User: A binder for this site has to cover exposed aromatic rings that sit among acidic and basic side chains. It needs broad nonpolar contact, yet it can't ignore the charges. The target is small ribosomal subunit protein bS6 from an unclassified Marinitoga, and the binder is a nanobody.
Target sequence: MKERIYEVMFIVSPELSEENRNNEVEKVKNWIEEKVGGEIQHWERWGMRKLAYRTHQGYTEGDYTWGIFKATPDKVNALDGLFRINSQNTFRWQVFRREDLEKAEKIKQKKVEENKEVVVEEPVNSEE
Starting nanobody, our first reference: QVQLQESGGGSVQAGGSLKLSCAASGRAFRFYDIGWFRQAPGQDREFVATIDTSGSTYYADSVKGRFTISRDNAKNTGYLQMNSLKPEDTAVYYCAAIPPSRASFPPPIYYWGQGTQVTVSS

A model of the two together, with the target as the first chain:
């Protein structure tokens, strides 16, 4: 099954201490790497930020993390279940495919292969 | 987190050209849209141009046809070529890296450079 590129965004409860919020972020990263078998491409902690909307719990802020990872589709579906079980600590999440990033990566791969062919045959281009 | 450093600013006469560079640190450059913004004294920071991760560009009406945004992901660098400069282009120019999240609840995140001064004299 072919790997795809996914985005994850999630928000950790402001009720947790900073240390416990850090542990929750690492826990989600471990879900992706160990349970899904995903490969993290980019991982970015945005920290405590005001929410656009007040939550049902009354939260006006939360601790955001944004990530991009590669994984096979059949294993990615397990993340929703893990988030749902852990929803007390991570109260909002979304995981979805980023086809635009897959297309961008294919264009980059094609350019690398073309440059390799040029270097082997004739190392003349505007970059040289 | 990405850190940005602009260069290429300076003084030029009206009708002249400048090329700004935005050097990014870290491996993440390819995951960001890159934008240029400017701020004249006493005014709000205003949008100039963006280039997304696939290379698609968008420009403010005031600079269309005169400015060209580009990026080189291999060098972790964005560029703004500014031609036919006018005195009203005088401003501090800021590079921004913008996470192109497609989630339904993203906060507004911009990573700003320090800015580079552009002065266009008549």

Model: Two notes first. Everything here, structures and binding outcomes alike, is computed, and nothing has been measured. Residue numbers simply count along each chain, so they don't follow an antibody numbering scheme.

User: Let's begin with Phe31Thr+Pro100Glu+Tyr111His. In the reference, Phe31 in CDR1 lies against the target's Gln41, His42 and Ile68. Pro100 in CDR3 covers target Trp66, and its backbone hydrogen-bonds to Arg98. Tyr111, late in CDR3, packs on Glu44 and hydrogen-bonds to Glu44 and Trp46. Does this variant help, hurt, or stay neutral?

Model: It hurts, with a large predicted loss, so the reference stays. The model gives no reliable placement for the new side chains, so contacts can't explain the result. One plausible factor is the loss of nonpolar surface at 31 and 100, but three changes came together and none can be blamed alone.

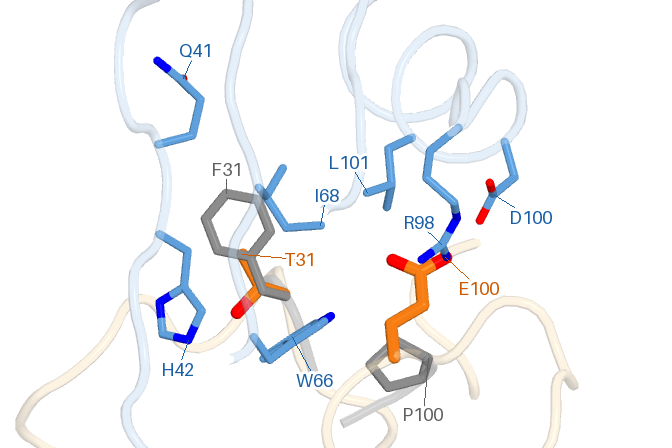
Phe31Thr and Pro100Glu laid onto the earlier design's pose, with old side chains gray, new ones orange, and target residues including His42, Trp66 and Arg98 blue. Each close-up shows one of several predicted models, with close polar atoms joined by dashes; the text goes by what most predictions agree on, which may be fewer bonds.

User: Next is Phe105Ala+Ile109Leu+Tyr111Val, all in CDR3. Phe105 reaches the target's Met9, Ile11, Tyr64, Arg92, Trp93 and Gln94. Ile109 packs on Trp46 and Arg49, and Tyr111 has the Glu44 and Trp46 contacts you've just heard about. Is the variant worth pursuing for binding?

Model: No, it is predicted to bind far worse, and the reference stays. Again the model offers no dependable pose. Phe105 has the widest set of contacts of the three, and alanine is much too small to replace them. That makes its loss a likely contributor, though the variant doesn't isolate it.

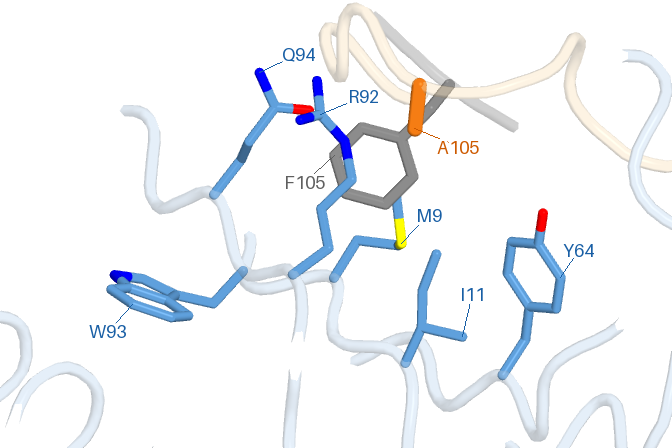
Phe105Ala beside target residues Met9, Ile11, Tyr64, Arg92, Trp93 and Gln94.

User: I'm thinking about Asp52Ser+Gly55Tyr, in CDR2. Neither old residue makes a steady contact with the target. Worth it?

Model: Probably, yes. A plain gain in binding is predicted, and this variant becomes the reference, carrying Ser52 and Tyr55 forward. Tyr55 now packs on the target's Ile107, while Ser52 still touches nothing steadily. The added aromatic surface may be what helps, but the two changes weren't separated.

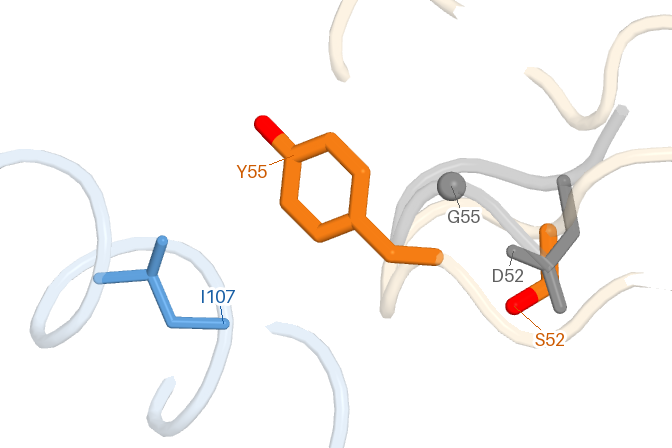
Gly55Tyr and Asp52Ser, with the target's Ile107.

User: What happens to binding when the binder carries Phe31Leu+Arg102Ile? Phe31 still covers Gln41, His42 and Ile68. Arg102 in CDR3 forms a salt bridge with the target's Asp100, packs on Phe96, Arg98 and Asp100, and hydrogen-bonds to Glu7 through its backbone. It also sits near the like charge of Arg98.

Model: Binding probably deteriorates, and by a lot, so the reference is unchanged. Leu31 touches His42 and Leu101 but loses Gln41 and Ile68. Ile102 keeps the backbone bond to Glu7 and the packing on Phe96 and Arg98, but it has no charge with which to pair Asp100. Tyr55 also loses Ile107. The drop may reflect either change or both.

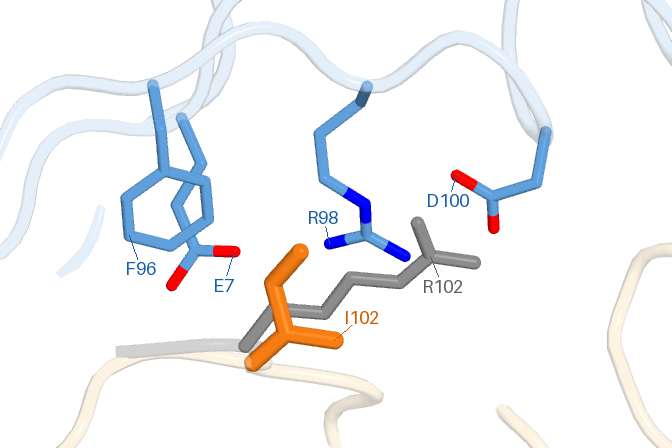
Arg102Ile beside target residues Glu7, Phe96, Arg98 and Asp100.

User: Then take position 31 alone, with Phe31Met. The phenylalanine contacts are the same as before. Is this variant predicted to bind the target more strongly?

Model: No, it appears to bind more weakly, by a plain margin, and Phe31 stays in the reference. Met31 still packs on His42 and Ile68 but loses Gln41, even as the binder's Tyr32 gains packing on His42. Methionine is nonpolar too, so the likely shortfall is the aromatic ring.

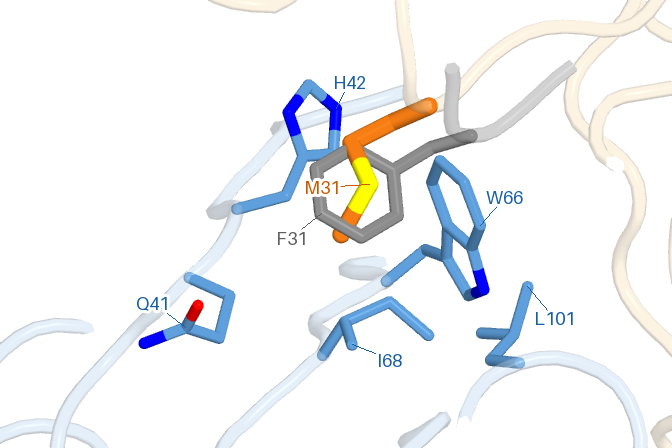
Phe31Met near target residues Gln41, His42, Trp66, Ile68 and Leu101.

User: Imagine a version that differs from the reference only by Thr53Lys+Arg102Lys. Thr53 in CDR2 hydrogen-bonds to the target's Asp100 and packs on Leu101. Arg102 has the salt bridge and packing described earlier. How would its affinity compare?

Model: Much lower than the reference, by prediction, so neither change is kept. Lys53 still packs on Leu101 but loses the bond to Asp100. Lys102 keeps Glu7, Phe96 and Arg98 but loses the salt bridge. Phe31 also loses Ile68, and Tyr55 loses Ile107. Both new residues are positively charged, yet neither holds Asp100 in the model, which may be part of the problem. The shares can't be divided.

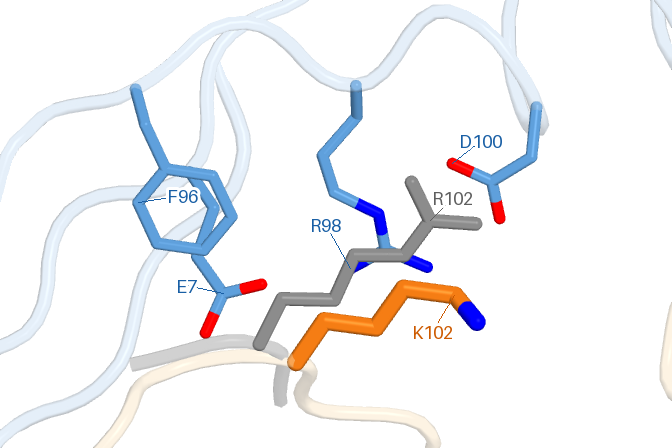
Arg102Lys beside target residues Glu7, Phe96, Arg98 and Asp100.

User: Now Thr53Ser+Pro106Gly+Pro107Ser. Thr53 contacts Asp100 and Leu101, Pro106 in CDR3 packs on the target's Met9, and neighboring Pro107 packs on Trp46, Arg49 and Tyr64. Helps, hurts, or neutral?

Model: Hurts, by a plain predicted margin, and the reference stays. Ser53 hydrogen-bonds to Arg98 instead, Gly106 has no steady contact, and Ser107 only grazes Arg49, Lys50 and Ala52. Tyr32 and Ala103 pick up tryptophan contacts, but Tyr55, Pro100 and Ser101 each lose one elsewhere. Less nonpolar surface at 106 and 107 is a reasonable suspect, though not an isolated one.

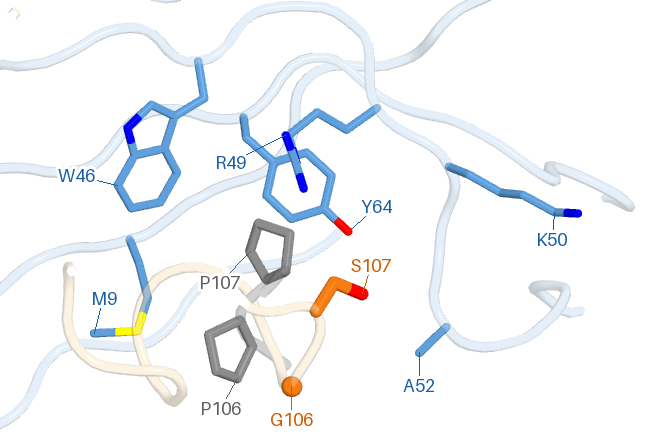
Pro107Ser and Pro106Gly, with target residues including Met9, Trp46, Arg49 and Tyr64.

User: Is the Tyr32Leu+Tyr55Arg+Phe105Ala variant worth pursuing for binding? Tyr32 in CDR1 packs on and hydrogen-bonds to the target's Glu44, Tyr55 packs on Ile107, and Phe105 has its wide set of contacts around Met9 and Trp93.

Model: No, it is expected to bind far worse, so the reference keeps all three aromatics. There is no trustworthy pose to read contacts from. Three aromatic rings disappear at once, which probably matters on a surface this rich in nonpolar contact, but the variant can't say which loss weighs most.

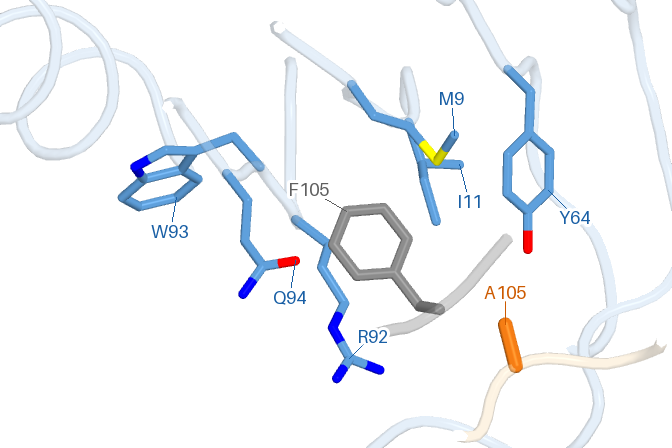
Phe105Ala laid onto the earlier design's pose, near target residues Met9, Ile11, Tyr64, Arg92, Trp93 and Gln94.

User: I'm thinking about Ser54Ala for the binder. Ser54 is in CDR2 and packs on the target's Asp100. Worth it?

Model: Not for binding; no change is expected, and the reference keeps Ser54. Ala54 makes only light contact with Asp100, Ala104 and Ile107. The serine hydroxyl had no hydrogen bond to the target in the model, so losing it probably costs little.

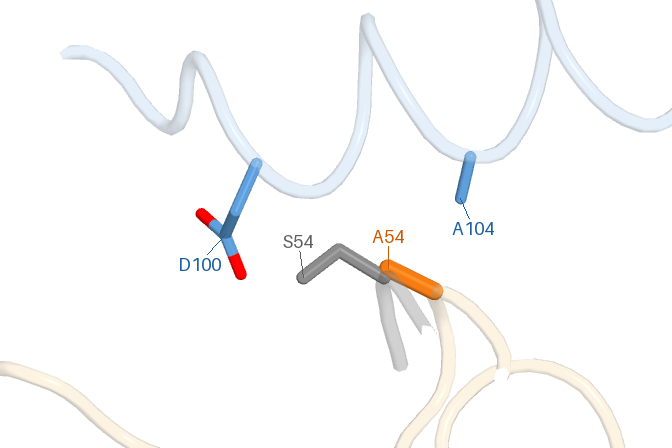
Ser54Ala beside the target's Asp100 and Ala104.

User: What happens to binding when the binder carries Pro106Ala? The proline packs on the target's Met9.

Model: Binding probably improves, by a plain margin. This variant becomes the reference, with Ala106 joining Ser52 and Tyr55. Ala106 still packs on Met9, while Pro107 loses its contact with Arg49. Nothing in those contacts accounts for the gain, so its cause stays open.

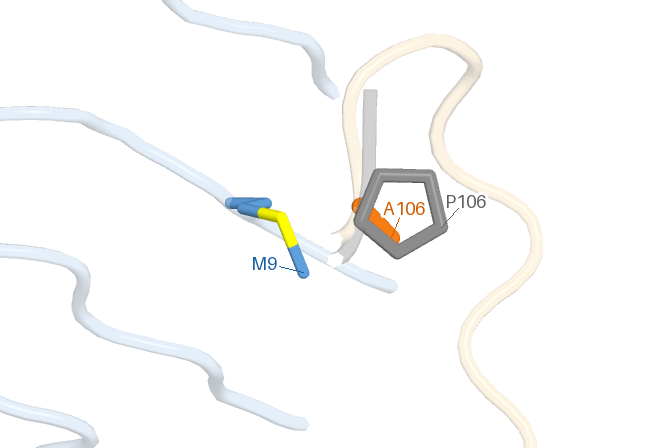
Pro106Ala at the target's Met9.

User: With that background, consider Ser54Ala again. Ser54 now only brushes Asp100, Ala104 and Ile107. Is the variant predicted to bind more strongly?

Model: No, it appears comparable, and Ser54 stays. Ala54 makes the same light contacts with the same three target residues. The two side chains are close in size, which fits the level result.

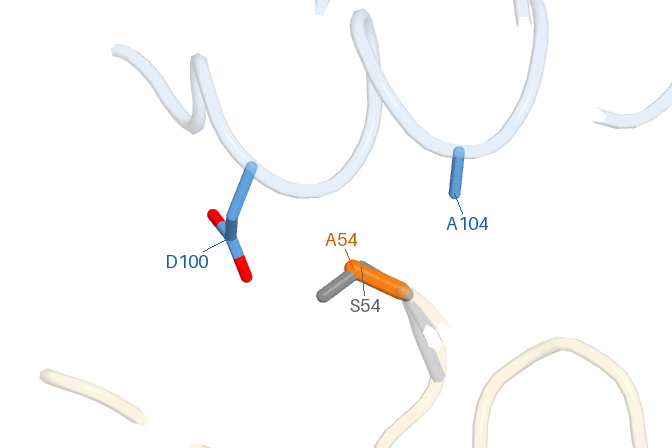
Ser54Ala in the updated reference, beside the target's Asp100 and Ala104.

User: Imagine a version that differs from the reference only by Phe31Leu+Tyr55Arg. Phe31 packs on Gln41, His42 and Ile68, and Tyr55 on Ile107. How would its affinity compare?

Model: Lower than the reference, by a plain predicted margin, so both aromatics remain. Leu31 keeps only His42, and Arg55 finds no steady partner. The backbone of Ala103 gains a hydrogen bond to Glu7, which doesn't rescue the variant. Loss of aromatic packing is the likely reason, with the split between the two positions unknown.

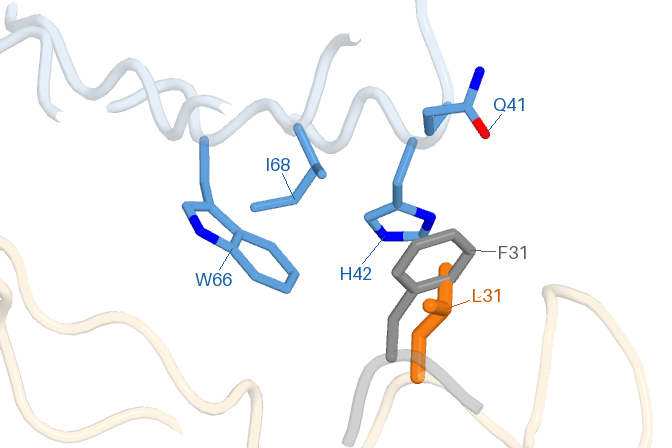
Phe31Leu near target residues Gln41, His42, Trp66 and Ile68.

User: Back to 54, this time with Ser54Ile, a bulkier nonpolar side chain in place of a serine that touches the target only lightly. Helps, hurts, or neutral?

Model: Neutral, as predicted, and Ser54 is kept. Ile54 does pack on Asp100 and Ala104, so it makes firmer contact than serine. Part of that contact is with a charged residue, which may be why the extra nonpolar bulk earns nothing.

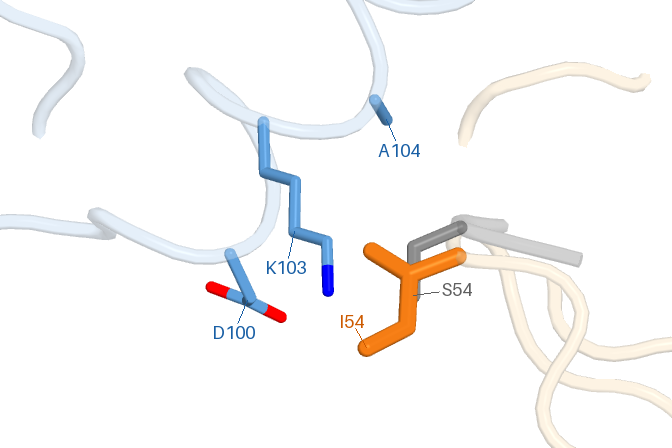
Ser54Ile beside the target's Asp100, Lys103 and Ala104.

User: Is Arg102Lys on its own worth pursuing for binding? The arginine still has its salt bridge to Asp100, its packing on Phe96, Arg98 and Asp100, and its backbone bond to Glu7.

Model: Not for binding; it's predicted to be unchanged, and Arg102 stays. Lys102 loses the Asp100 contacts but keeps Glu7, Phe96 and Arg98, and Tyr32 gains packing on His42. The retained contacts may be enough. It also suggests that Lys53 mattered in the earlier double change, though the reference has since gained Ala106.

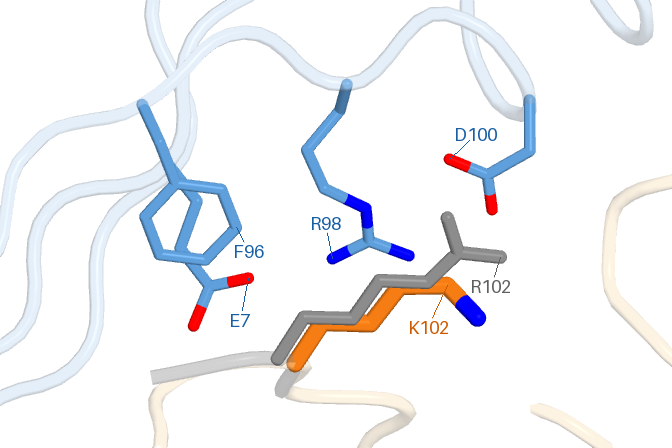
Arg102Lys in the updated reference, beside target residues Glu7, Phe96, Arg98 and Asp100.

User: I'm thinking about Thr53Val+Ser101Thr+Ser104Pro. Thr53 now touches Asp100, Leu101 and Ala104 only lightly. Ser101 in CDR3 hydrogen-bonds to Glu7 and packs on Trp66. Ser104 has two kinds of hydrogen bond to Gln94, one from its backbone. Worth it?

Model: Probably, yes. A plain gain is predicted, and all three changes enter the reference beside Ser52, Tyr55 and Ala106. Val53 packs on Asp100 and Leu101. Thr101 keeps the bond to Glu7 and packs on Met9 and Trp46 instead of Trp66. Pro104 gives up both bonds to Gln94 and only skims Gln94 and Phe96. Phe31 also gains Leu101, and Tyr32 gains Trp66. Extra nonpolar contact may outweigh the lost hydrogen bonds, but no single change can take the credit.

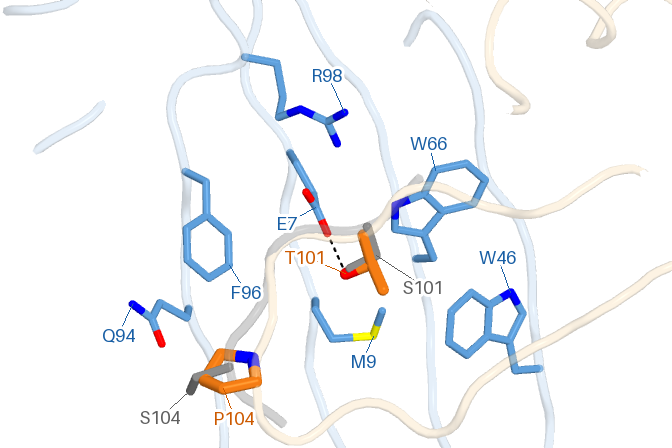
Ser101Thr and Ser104Pro, with target residues including Glu7, Met9, Trp46, Trp66 and Gln94.

User: What happens to binding when the binder carries Ala103Ser? Ala103 in CDR3 packs on the target's Met9 and Phe96.

Model: Binding probably stays level, so Ala103 remains. Ser103 keeps Met9 and gains a hydrogen bond to Gln94, but it loses Phe96. Other contacts shift too: Arg102 forms a salt bridge with Glu99, while Tyr32 loses Trp66. A polar gain offset by nonpolar losses is a fair reading.

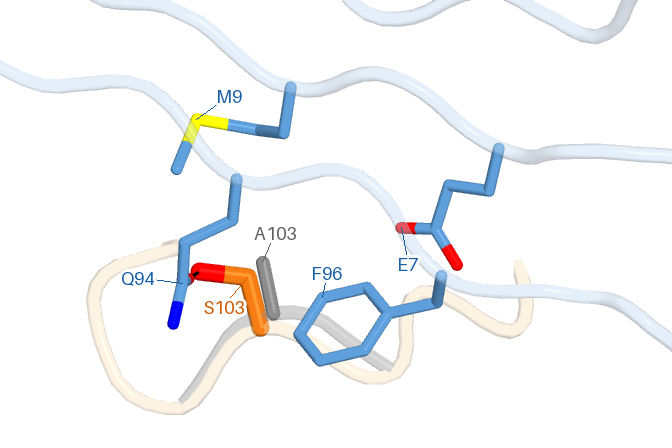
Ala103Ser beside target residues Glu7, Met9, Gln94 and Phe96.

User: And Tyr32Trp? Tyr32 hydrogen-bonds to the target's His42 and Glu44 and packs on Glu44 and Trp66. Is this variant predicted to bind more strongly?

Model: No, it appears to bind more weakly, by a plain margin, and Tyr32 stays. Trp32 packs on His42, Glu44 and Trp66 and still hydrogen-bonds to Glu44, but the bond to His42 is gone. Val53 also loses Asp100. The larger ring adds contact without replacing that polar link, which may explain the drop.

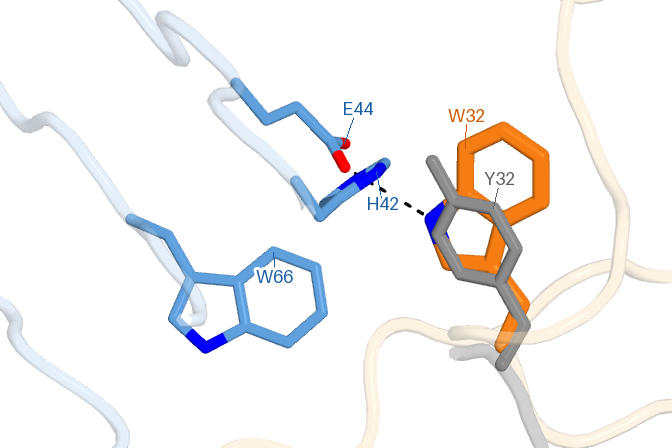
Tyr32Trp near the target's His42, Glu44 and Trp66.

User: Which design stands as the overall best?

Model: The current reference, which carries Asp52Ser, Thr53Val, Gly55Tyr, Ser101Thr, Ser104Pro and Pro106Ala. It is predicted to bind far better than the starting nanobody.
Final sequence: QVQLQESGGGSVQAGGSLKLSCAASGRAFRFYDIGWFRQAPGQDREFVATISVSYSTYYADSVKGRFTISRDNAKNTGYLQMNSLKPEDTAVYYCAAIPPTRAPFAPPIYYWGQGTQVTVSS

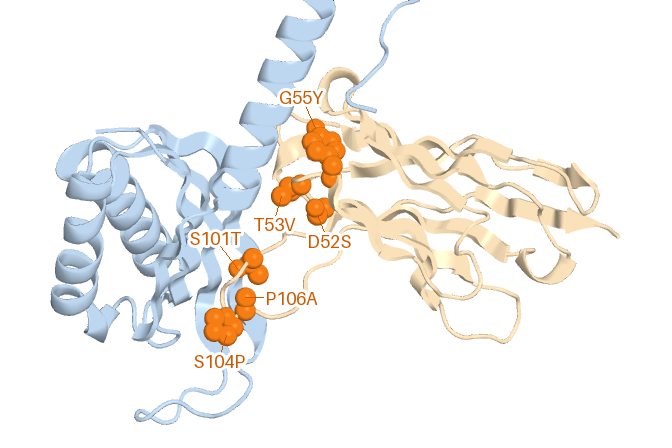
The whole final complex, with the target pale blue, the binder pale orange, and the side chains that differ from the start shown as orange spheres.

User: So what does this target want from a binder?

Model: The predictions favor an aromatic anchor at 31, where phenylalanine covers Gln41, His42, Ile68 and Leu101; methionine alone was predicted to be worse. At 32 they favor tyrosine, which combines packing with hydrogen bonds to His42 and Glu44, over the larger tryptophan. Phe105 fills the patch around Met9, Ile11 and Trp93, and both variants that cut it to alanine fell far, though always alongside other changes.

Tyr55 on Ile107 and Val53 on Asp100 and Leu101 look useful, with the same caution about shared credit. At 106, alanine is favored over proline by a change tested alone. Pro99, Pro100, Pro107 and Ile109 supply nonpolar cover near Trp46 and Trp66, while Thr101 and Tyr111 add hydrogen bonds to Glu7 and Glu44.

Position 102 suits a positive charge, and lysine does about as well as arginine there. Positions 54 and 103 tolerate the small changes tried. The things to avoid, as far as the predictions go, are trading the aromatics at 31, 32, 55 and 105 for small, flexible or charged side chains, and probably placing lysine at 53.